A minibinder against a fungal thioesterase domain-containing protein

The target was a thioesterase domain-containing protein from the Hypocreomycetidae, a group of fungi, and the sequence used may represent a single domain of it.

Target sequence: MVMDRDTLENGTPVEKITSWLNLGKNDDGHFTVGDWTAPLVPFIKVVSASAEMPHPHVVFSYTVQPDHCNRMNSLHGGCAASLFDWCTTLPLALICKPGFWMYMGVSRTLNVTYMRPAKSGEEVLIECEIIQVGKNLATLRGVMRRKSDGQILSVCEHGKVSTDPPVSKI

Starting design, a 68-residue minibinder: MSNRERFFKALLAMIVGDRIDENSPLYKRIEREVLRLAEKYPNVKELMREMYRLLDRYAEEIEEEARR

Structure prediction before any mutation:
């Protein structure tokens, strides 16, 4: 996979999301130190992606790792929140351009509701959708679902504020 | 070169590549500074903030070059 302007501007939805997901990956296959989500990324796969308006969406798969679990051998709530944080942001890469969500913004709210545990070794789908995006604010949603039976395990609402500089200044 | 470096080179091209020649001395100077920021700031949010500041410092030169 090539990280260049053409891929970021003109790639398929899956190519665009994959590029952003691997932003921190070095040529030796390791991720850059100091990136909070880097230890999670190797276990996340892009299943599908669509830039179709009004609600661009991306589906990821993730397999729960022992190192990401609480003492009950279930996905730690903080890890689930971190997965939602990054995964629900990534659909913005499908509609971003200089001056419009290219910098992915910053989180204002991140609300996760946990309903059922995700056990170590289970594969889950993380279904992410842009609910609304404007110049300054984005509302994003995610659903974590057990792949084997389709049960919803947790849900997320994620509010972000844009941090892009105005293009006219450049 | 890391994916971070490739990404920020691509981002620079997307922001200013249609305004000034990518082979020009000015573009090459800005690109070199962007790559130095990528080495200095492993945190992506900090790097993006510093790239914004860098481009703001060069804004007048970029406009002058683009008008040629």
């Amino acid at each position: 996979m090539v990280m260049d302007r053409d891929t970021l501007e003109n790639g398929t939805p899956v190519e665009k999301i994959t590029s952003w997901l691997n932003l921190g990956k070095n040529d030796d296959g390791h991720f850059t130190v100091g990136d909070w989500t880097a230890p999670l990324v190797p276990f996340i796969k892009v299943v599908s992606a669509s830039a179709e308006m009004p609600h661009p969406h991306v589906v990821f798969s993730y397999t729960v790792q022992p190192d990401h679990c609480n003492r009950m051998n279930s996905l730690h709530g903080g890890c689930a929140a971190s997965l939602f944080d990054w995964c629900t942001t990534l659909p913005l890469a499908l509609i971003c351009k200089p001056g419009f969500w290219m910098y992915m913004g910053v989180s204002r709210t991140l609300n996760v509701t946990y309903m059922r545990p995700a056990k170590s070794g289970e594969e889950v789908l993380i279904e992410c959708e842009i609910i609304q995006v404007g110049k300054n604010l984005a509302t994003l949603r995610g659903v974590m679902r057990r792949k084997s039976d389709g049960q919803i395990l947790s849900v997320c609402e994620h509010g972000k504020v844009s941090t892009d500089p105005p293009v006219s200044k450049i | 070169m890391s994916n971070r470096e490739r990404f920020f080179k691509a981002l620079l091209a997307m922001i200013v590549g249609d305004r000034i020649d990518e082979n020009s001395p000015l573009y090459k100077r800005i690109e070199r500074e962007v790559l130095r920021l990528a080495e200095k700031y492993p945190n992506v949010k900090e790097l993006m903030r510093e790239m914004y500041r860098l481009l703001d410092r060069y804004a007048e030169e970029i406009e002058e070059e683009a008008r040629r």

The site combined helices and loops. The target's helices supplied R5, L8, E9, W20 and L23, while its loops supplied M3, D27, M102, Y103 and a tail ending in I170, among other residues. The binder faced this mixture of nonpolar and charged groups mainly with its first and third helices.

All structures were computed rather than measured, and each outcome came from comparing predicted interfaces. Every variant carried one or more swaps in the running best, initially the starting design.

The first variant, F7R, altered a phenylalanine in the binder's first helix that lay against target M3, L8, W20 and L23. Predicted binding was weaker. The variant could not be placed on the target with confidence, so its contacts were unknown, but a charged group was probably a poor substitute for a ring among these nonpolar side chains.

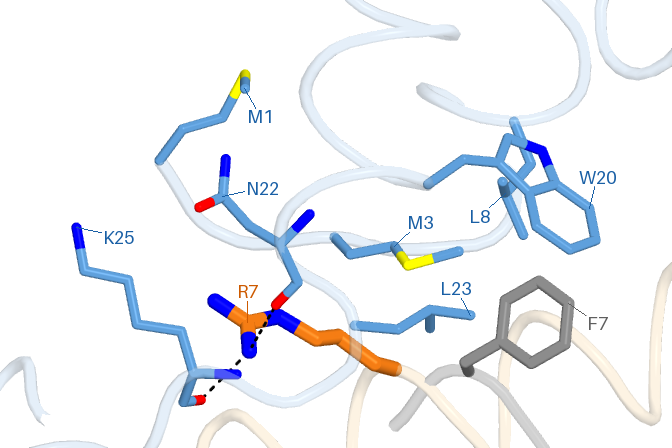
F7R near target M3, L8, W20 and L23, with the old side chain in gray, the new one in orange and target residues in blue. The close-ups each come from a single predicted structure, whose polar contacts are dashed; only those that persist from model to model count as bonds in the text.

R6W replaced the neighboring arginine, which touched target M3 and formed a salt bridge with target D27. The swap weakened predicted binding and left no reliable binding arrangement. Tryptophan cannot pair its charge with an aspartate as arginine can, being neutral, and this may explain the loss.

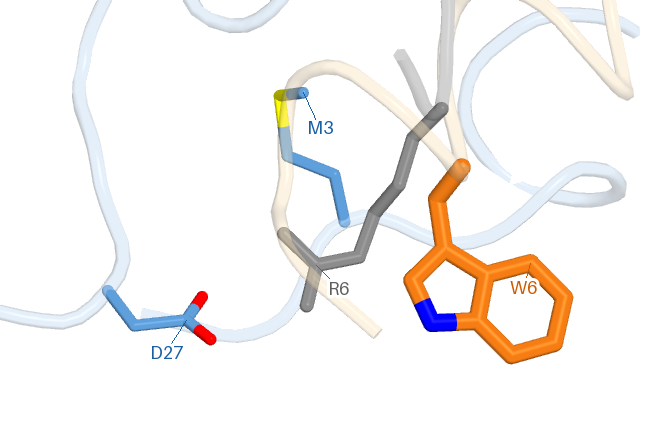
R6W shown with target M3 and D27.

Farther along the first helix, D18W changed an aspartate that made a salt bridge with target R5. Binding was again predicted to be weaker. The binder's position became uncertain, plausibly because a complementary charge had given way to a bulky neutral ring.

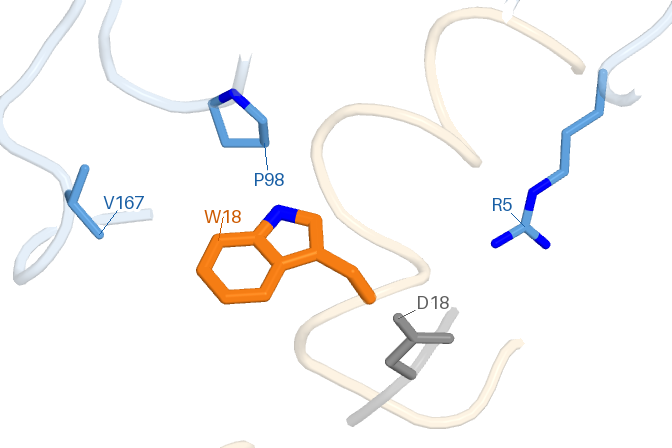
D18W beside target R5, P98 and V167.

One variant combined N3G, F7I and A59S. Binder N3 had touched target M3 and hydrogen-bonded to the backbone of target K25, F7 had occupied the patch around target W20, and A59, in the third helix, had met target K169. The combination gave weaker predicted binding, with no dependable placement. Glycine can loosen a helix and isoleucine covers less surface than phenylalanine, but no single swap could be blamed.

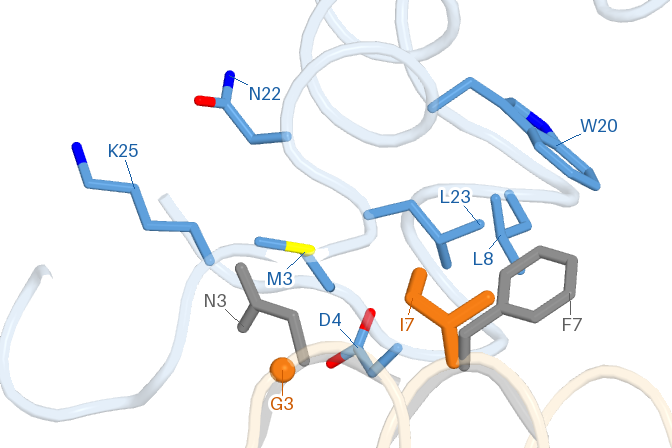
N3G and F7I with target M3, L8, W20, L23 and K25.

N3E, A10E and M48W were made together. The original residues had rested, respectively, on target M3 and K25, on target D4 and R5, and on target W20 and Y103. Predicted binding was much weaker, and the complex was poorly defined. A new acid beside target D4 or crowding by the tryptophan could have contributed.

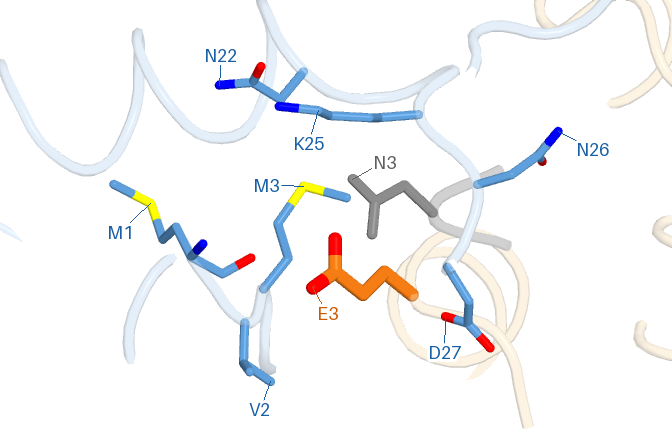
N3E among target M3, N22, K25, N26 and D27.

K45M changed a third-helix lysine that had no lasting contact with the target. Predicted binding was essentially unchanged, and the swap was not kept. The methionine reached target Y103, and binder M48 and R49 gained backbone hydrogen bonds to that tyrosine. Binder N3, however, lost a hydrogen bond to target K25 and binder M14 left target M102, so gains and losses may have canceled.

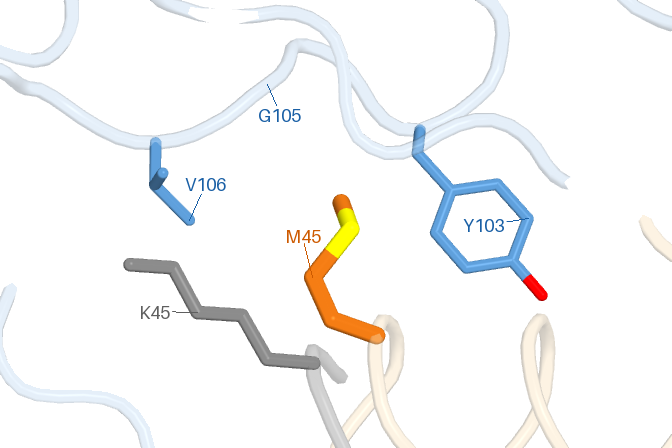
K45M with target Y103, G105 and V106.

In the first helix, M14K replaced a methionine lying among target R5, L8, E9 and M102. The variant was predicted to bind more weakly. No trustworthy contacts emerged, though the result suggested that this partly nonpolar spot beside target R5 did not suit a positive charge, even with target E9 nearby.

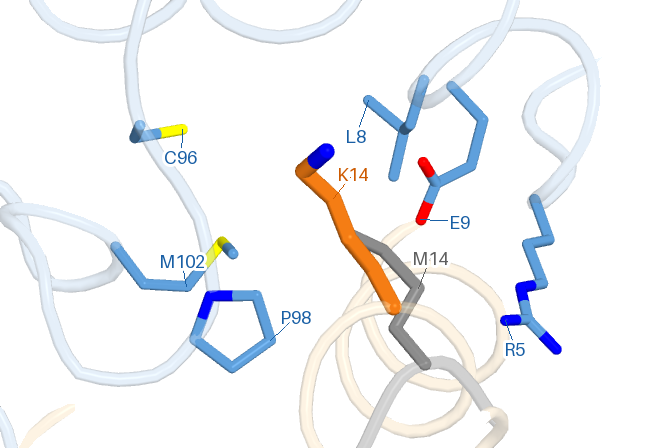
M14K amid target R5, L8, E9 and M102.

R6M, L11P and Y52W altered, in turn, the arginine paired with target D27, a first-helix leucine touching target M102, and a third-helix tyrosine against target Y103 and P165. Predicted binding became far weaker, without a credible docked structure. Proline within a helix was a natural suspect because it breaks backbone hydrogen bonding, but the other swaps may have mattered too.

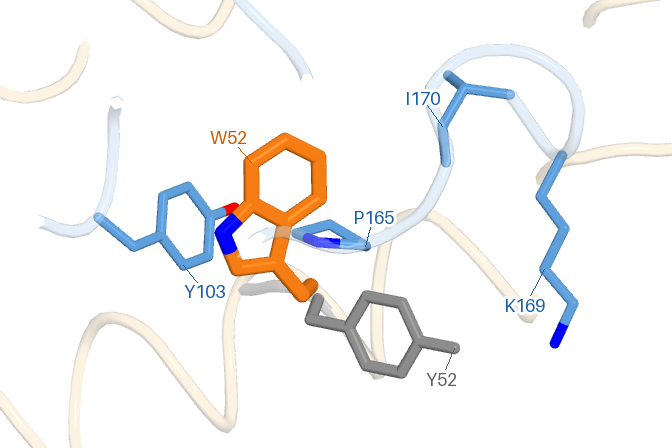
Y52W, overlaid on the earlier design's pose, with target Y103, P165, K169 and I170.

L11F changed only that leucine next to target M102. Predicted binding was much stronger, and this variant became the running best. The phenylalanine kept the contact with target M102 and added target W20 and Y103, while binder F7 reached target S19, binder A10 reached target L8, and binder R4 hydrogen-bonded to target T32. The larger, flat side chain probably filled space beside the target's aromatic rings that leucine had left open.

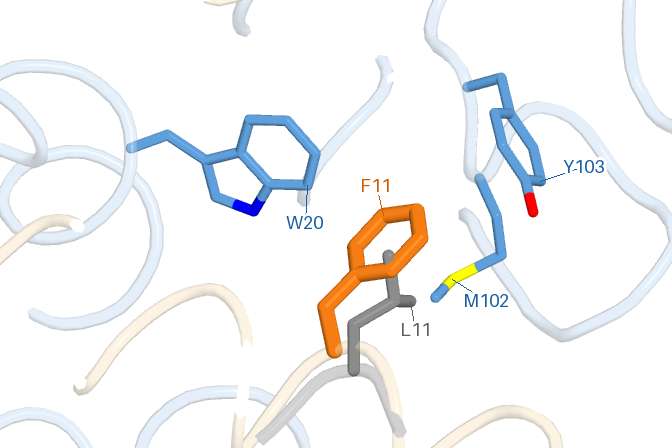
L11F with target W20, M102 and Y103.

With F11 in the binder, the next variant introduced F7W, G17V and D56W. Binder F7 had been nestled among target M3, L8, S19, W20 and L23, G17 had grazed target R5, and D56 in the third helix had formed a salt bridge with target K169. Much weaker predicted binding followed, and the binder had no clear placement. An oversized ring or the lost charge pair might have been responsible.

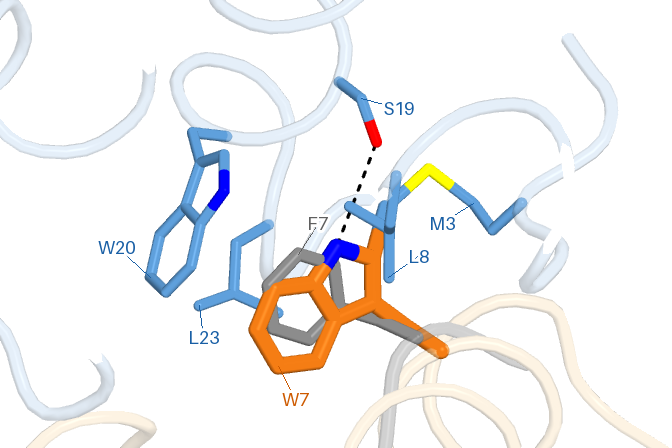
F7W among target M3, L8, S19, W20 and L23.

K45N returned to the binder lysine that lacked a steady partner. Binding was predicted to be far weaker. The asparagine only brushed target D35, while binder N3 lost contact with target L23 and binder I15 with target Y103. These small changes hardly explained so large an effect. Asparagine favors helices less than lysine or the tolerated methionine, so it may have unsettled the third helix.

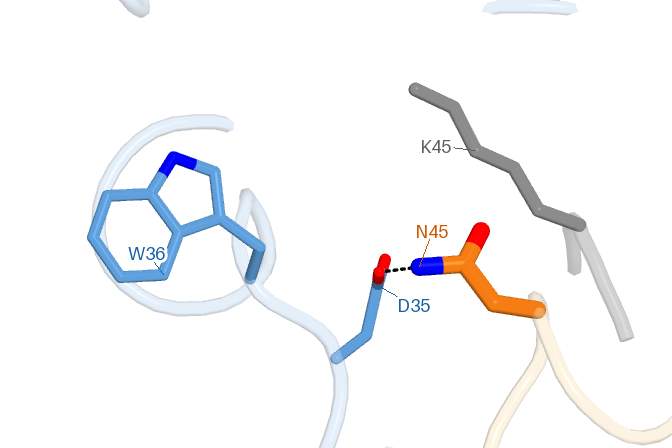
K45N beside target D35 and W36.

A59Y enlarged a third-helix alanine that now only skimmed target K169. Predicted binding stayed about level, and the alanine was retained. The tyrosine lay against target K169 and hydrogen-bonded to the backbone of target S168, but binder R4 lost its bond to target T32. Contacts with a possibly mobile tail may have been worth little.

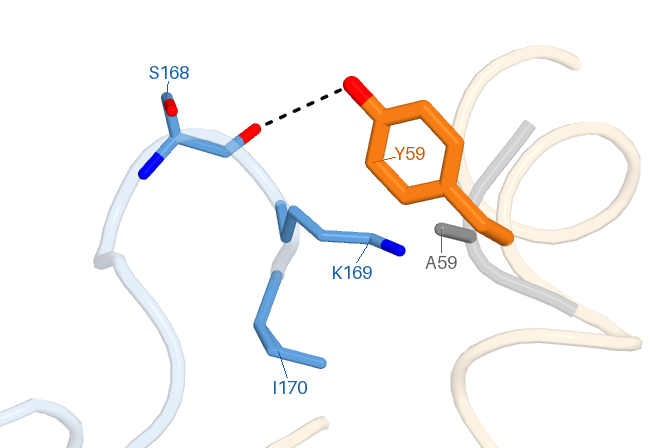
A59Y with target S168, K169 and I170.

F11M, A13E and M14D came together in the first helix. Binder F11 had contacted target W20, M102 and Y103, A13 had touched target R5 and made a backbone hydrogen bond to it, and M14 had adjoined target R5, L8, E9 and M102. The result was much weaker predicted binding and an unresolved interface. Removing the ring and bringing acids near target E9 were both plausible causes.

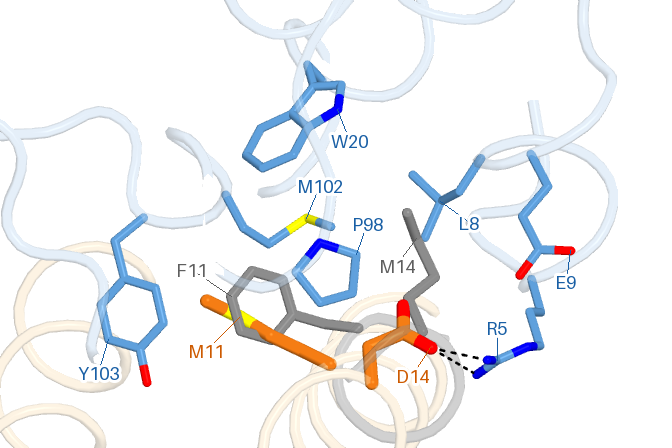
M14D and F11M with target R5, L8, E9, W20, M102 and Y103.

F11M was then made alone, replacing the ring that met target W20, M102 and Y103. Predicted binding was weaker. Methionine still touched target M102 and Y103 but, like the original leucine, missed target W20, which suggested that reaching this tryptophan was part of phenylalanine's advantage. The larger loss in the preceding variant implied that A13E, M14D or both had done further harm.

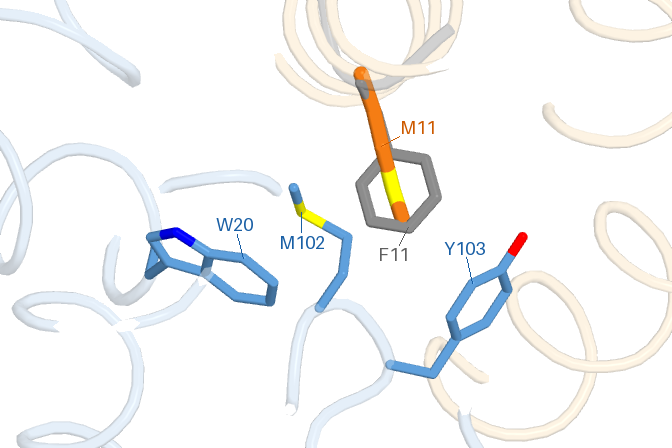
F11M beside target W20, M102 and Y103.

In the loop before the binder's third helix, N43T replaced an asparagine that leaned on target G34 and hydrogen-bonded to its backbone. This weakened predicted binding. Threonine touched target D35 instead, and the bond between binder R4 and target T32 disappeared. The shorter, branched side chain probably could not reach the backbone as the amide had.

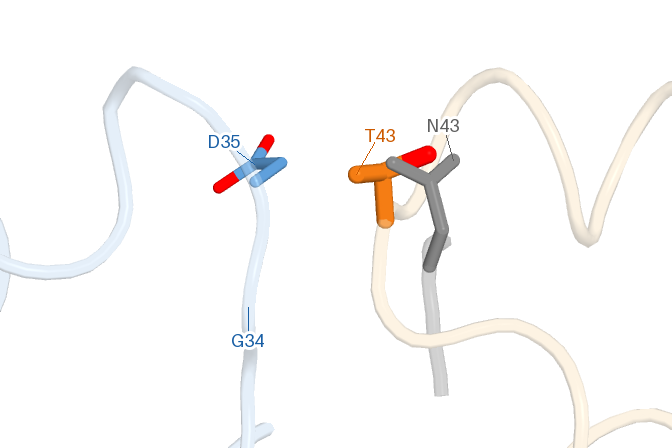
N43T with target G34 and D35.

M14W revisited the methionine among target R5, L8, E9 and M102. Predicted binding grew stronger, and the swap joined L11F in the running best. Tryptophan preserved those contacts and extended to target C96, K97 and P98, although binder E22 lost a salt bridge with target R5. A broad, uncharged ring apparently spanned the gap between the target's helix and loop without the charge penalty suspected for lysine.

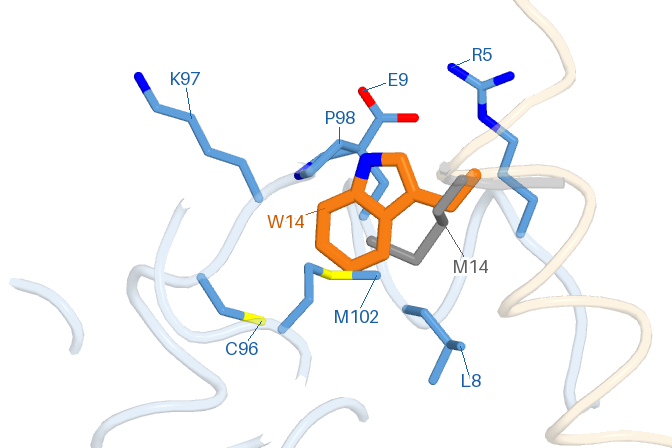
M14W amid target R5, L8, E9, C96, K97, P98 and M102.

Another variant combined A10Y, W14Y and E63Q. Binder A10 had sat against target D4 and L8, W14 had stretched from target R5 to the loop around target P98, and E63 in the third helix had lightly touched target S168 and K169. Predicted binding was far weaker, with no convincing placement. Tyrosine might have been too large for the alanine's space or a poorer fit than tryptophan, but the effects could not be separated.

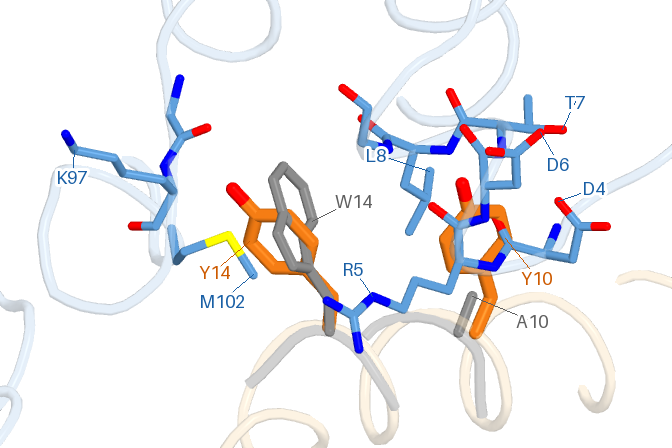
W14Y and A10Y, overlaid on the earlier design's pose, with target D4, R5, L8, E9, C96 and M102.

Y52R exchanged the third-helix tyrosine resting on target Y103 and P165. It made little difference to predicted binding, and the running best stood. Arginine kept both contacts and hydrogen-bonded to the backbone of target T163. That gain was perhaps offset elsewhere, since binder R4 and P42 lost contacts with target T32 and binder V44 parted from target L23.

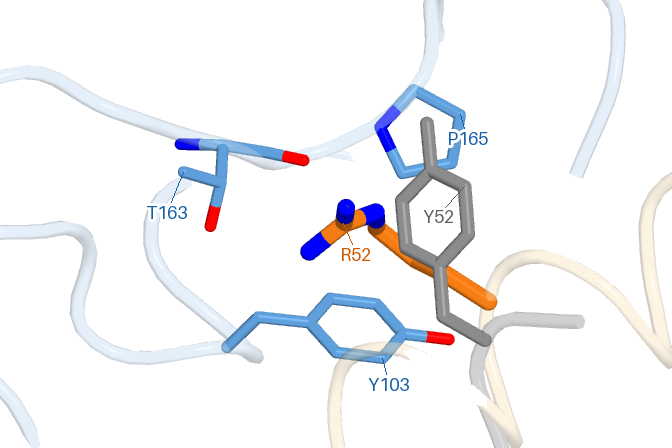
Y52R with target Y103, T163 and P165.

R19L, M51F and Y52R were tried as a group. Binder R19, in the first helix, had touched target I170 and hydrogen-bonded to its backbone, while in the third helix M51 had grazed target Y103 and Y52 had met target Y103 and P165. Predicted binding was stronger, and all three swaps were carried forward. Leucine lay against target I170, phenylalanine settled on target Y103, and arginine touched that tyrosine while hydrogen-bonding to both the backbone and side chain of target T163. Because Y52R alone had changed little, the gain probably required at least one of the nonpolar swaps, perhaps acting with the arginine.

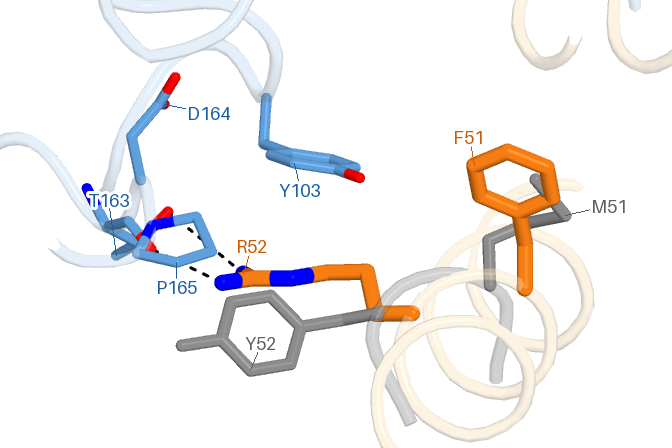
Y52R and M51F with target Y103, T163, D164 and P165.

The best design overall carried L11F, M14W, R19L, M51F and Y52R. Its predicted binding was much stronger than that of the starting design, and its interface was modelled with confidence.

Final sequence: MSNRERFFKAFLAWIVGDLIDENSPLYKRIEREVLRLAEKYPNVKELMREFRRLLDRYAEEIEEEARR

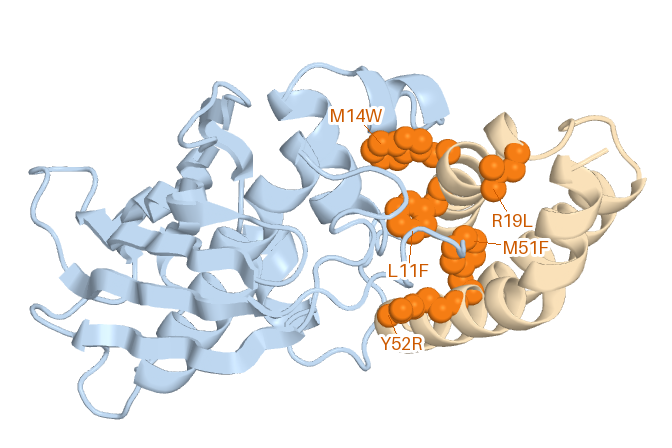
The whole final complex, with the target in pale blue, the binder in pale orange and the side chains that differ from the start as orange spheres.

For this target, the predictions favored an aromatic face on the binder's first helix: F7 on the patch formed by target M3, L8, W20 and L23, F11 against target W20, M102 and Y103, and W14 reaching the target loop from C96 to P98. Around that core they favored retaining polar partners, namely binder R6 for target D27, binder D18 for target R5, and binder N43 for the backbone of target G34. Binder L19 by target I170, F51 by target Y103 and R52 by target T163 were supported only as a set.

The predictions argued against positive charge at binder positions 7 and 14, leucine or methionine in place of the ring at 11, tryptophan in place of the salt-bridging residues at 6 and 18, threonine at 43 and asparagine at 45. Less certainly, because the swaps came in groups, they also disfavored proline in the first helix and large or acidic residues at binder position 10. Extra contacts from binder positions 45 and 59 brought no clear predicted benefit, whereas the single swaps that helped both placed a larger aromatic side chain where a nonpolar one already met the target.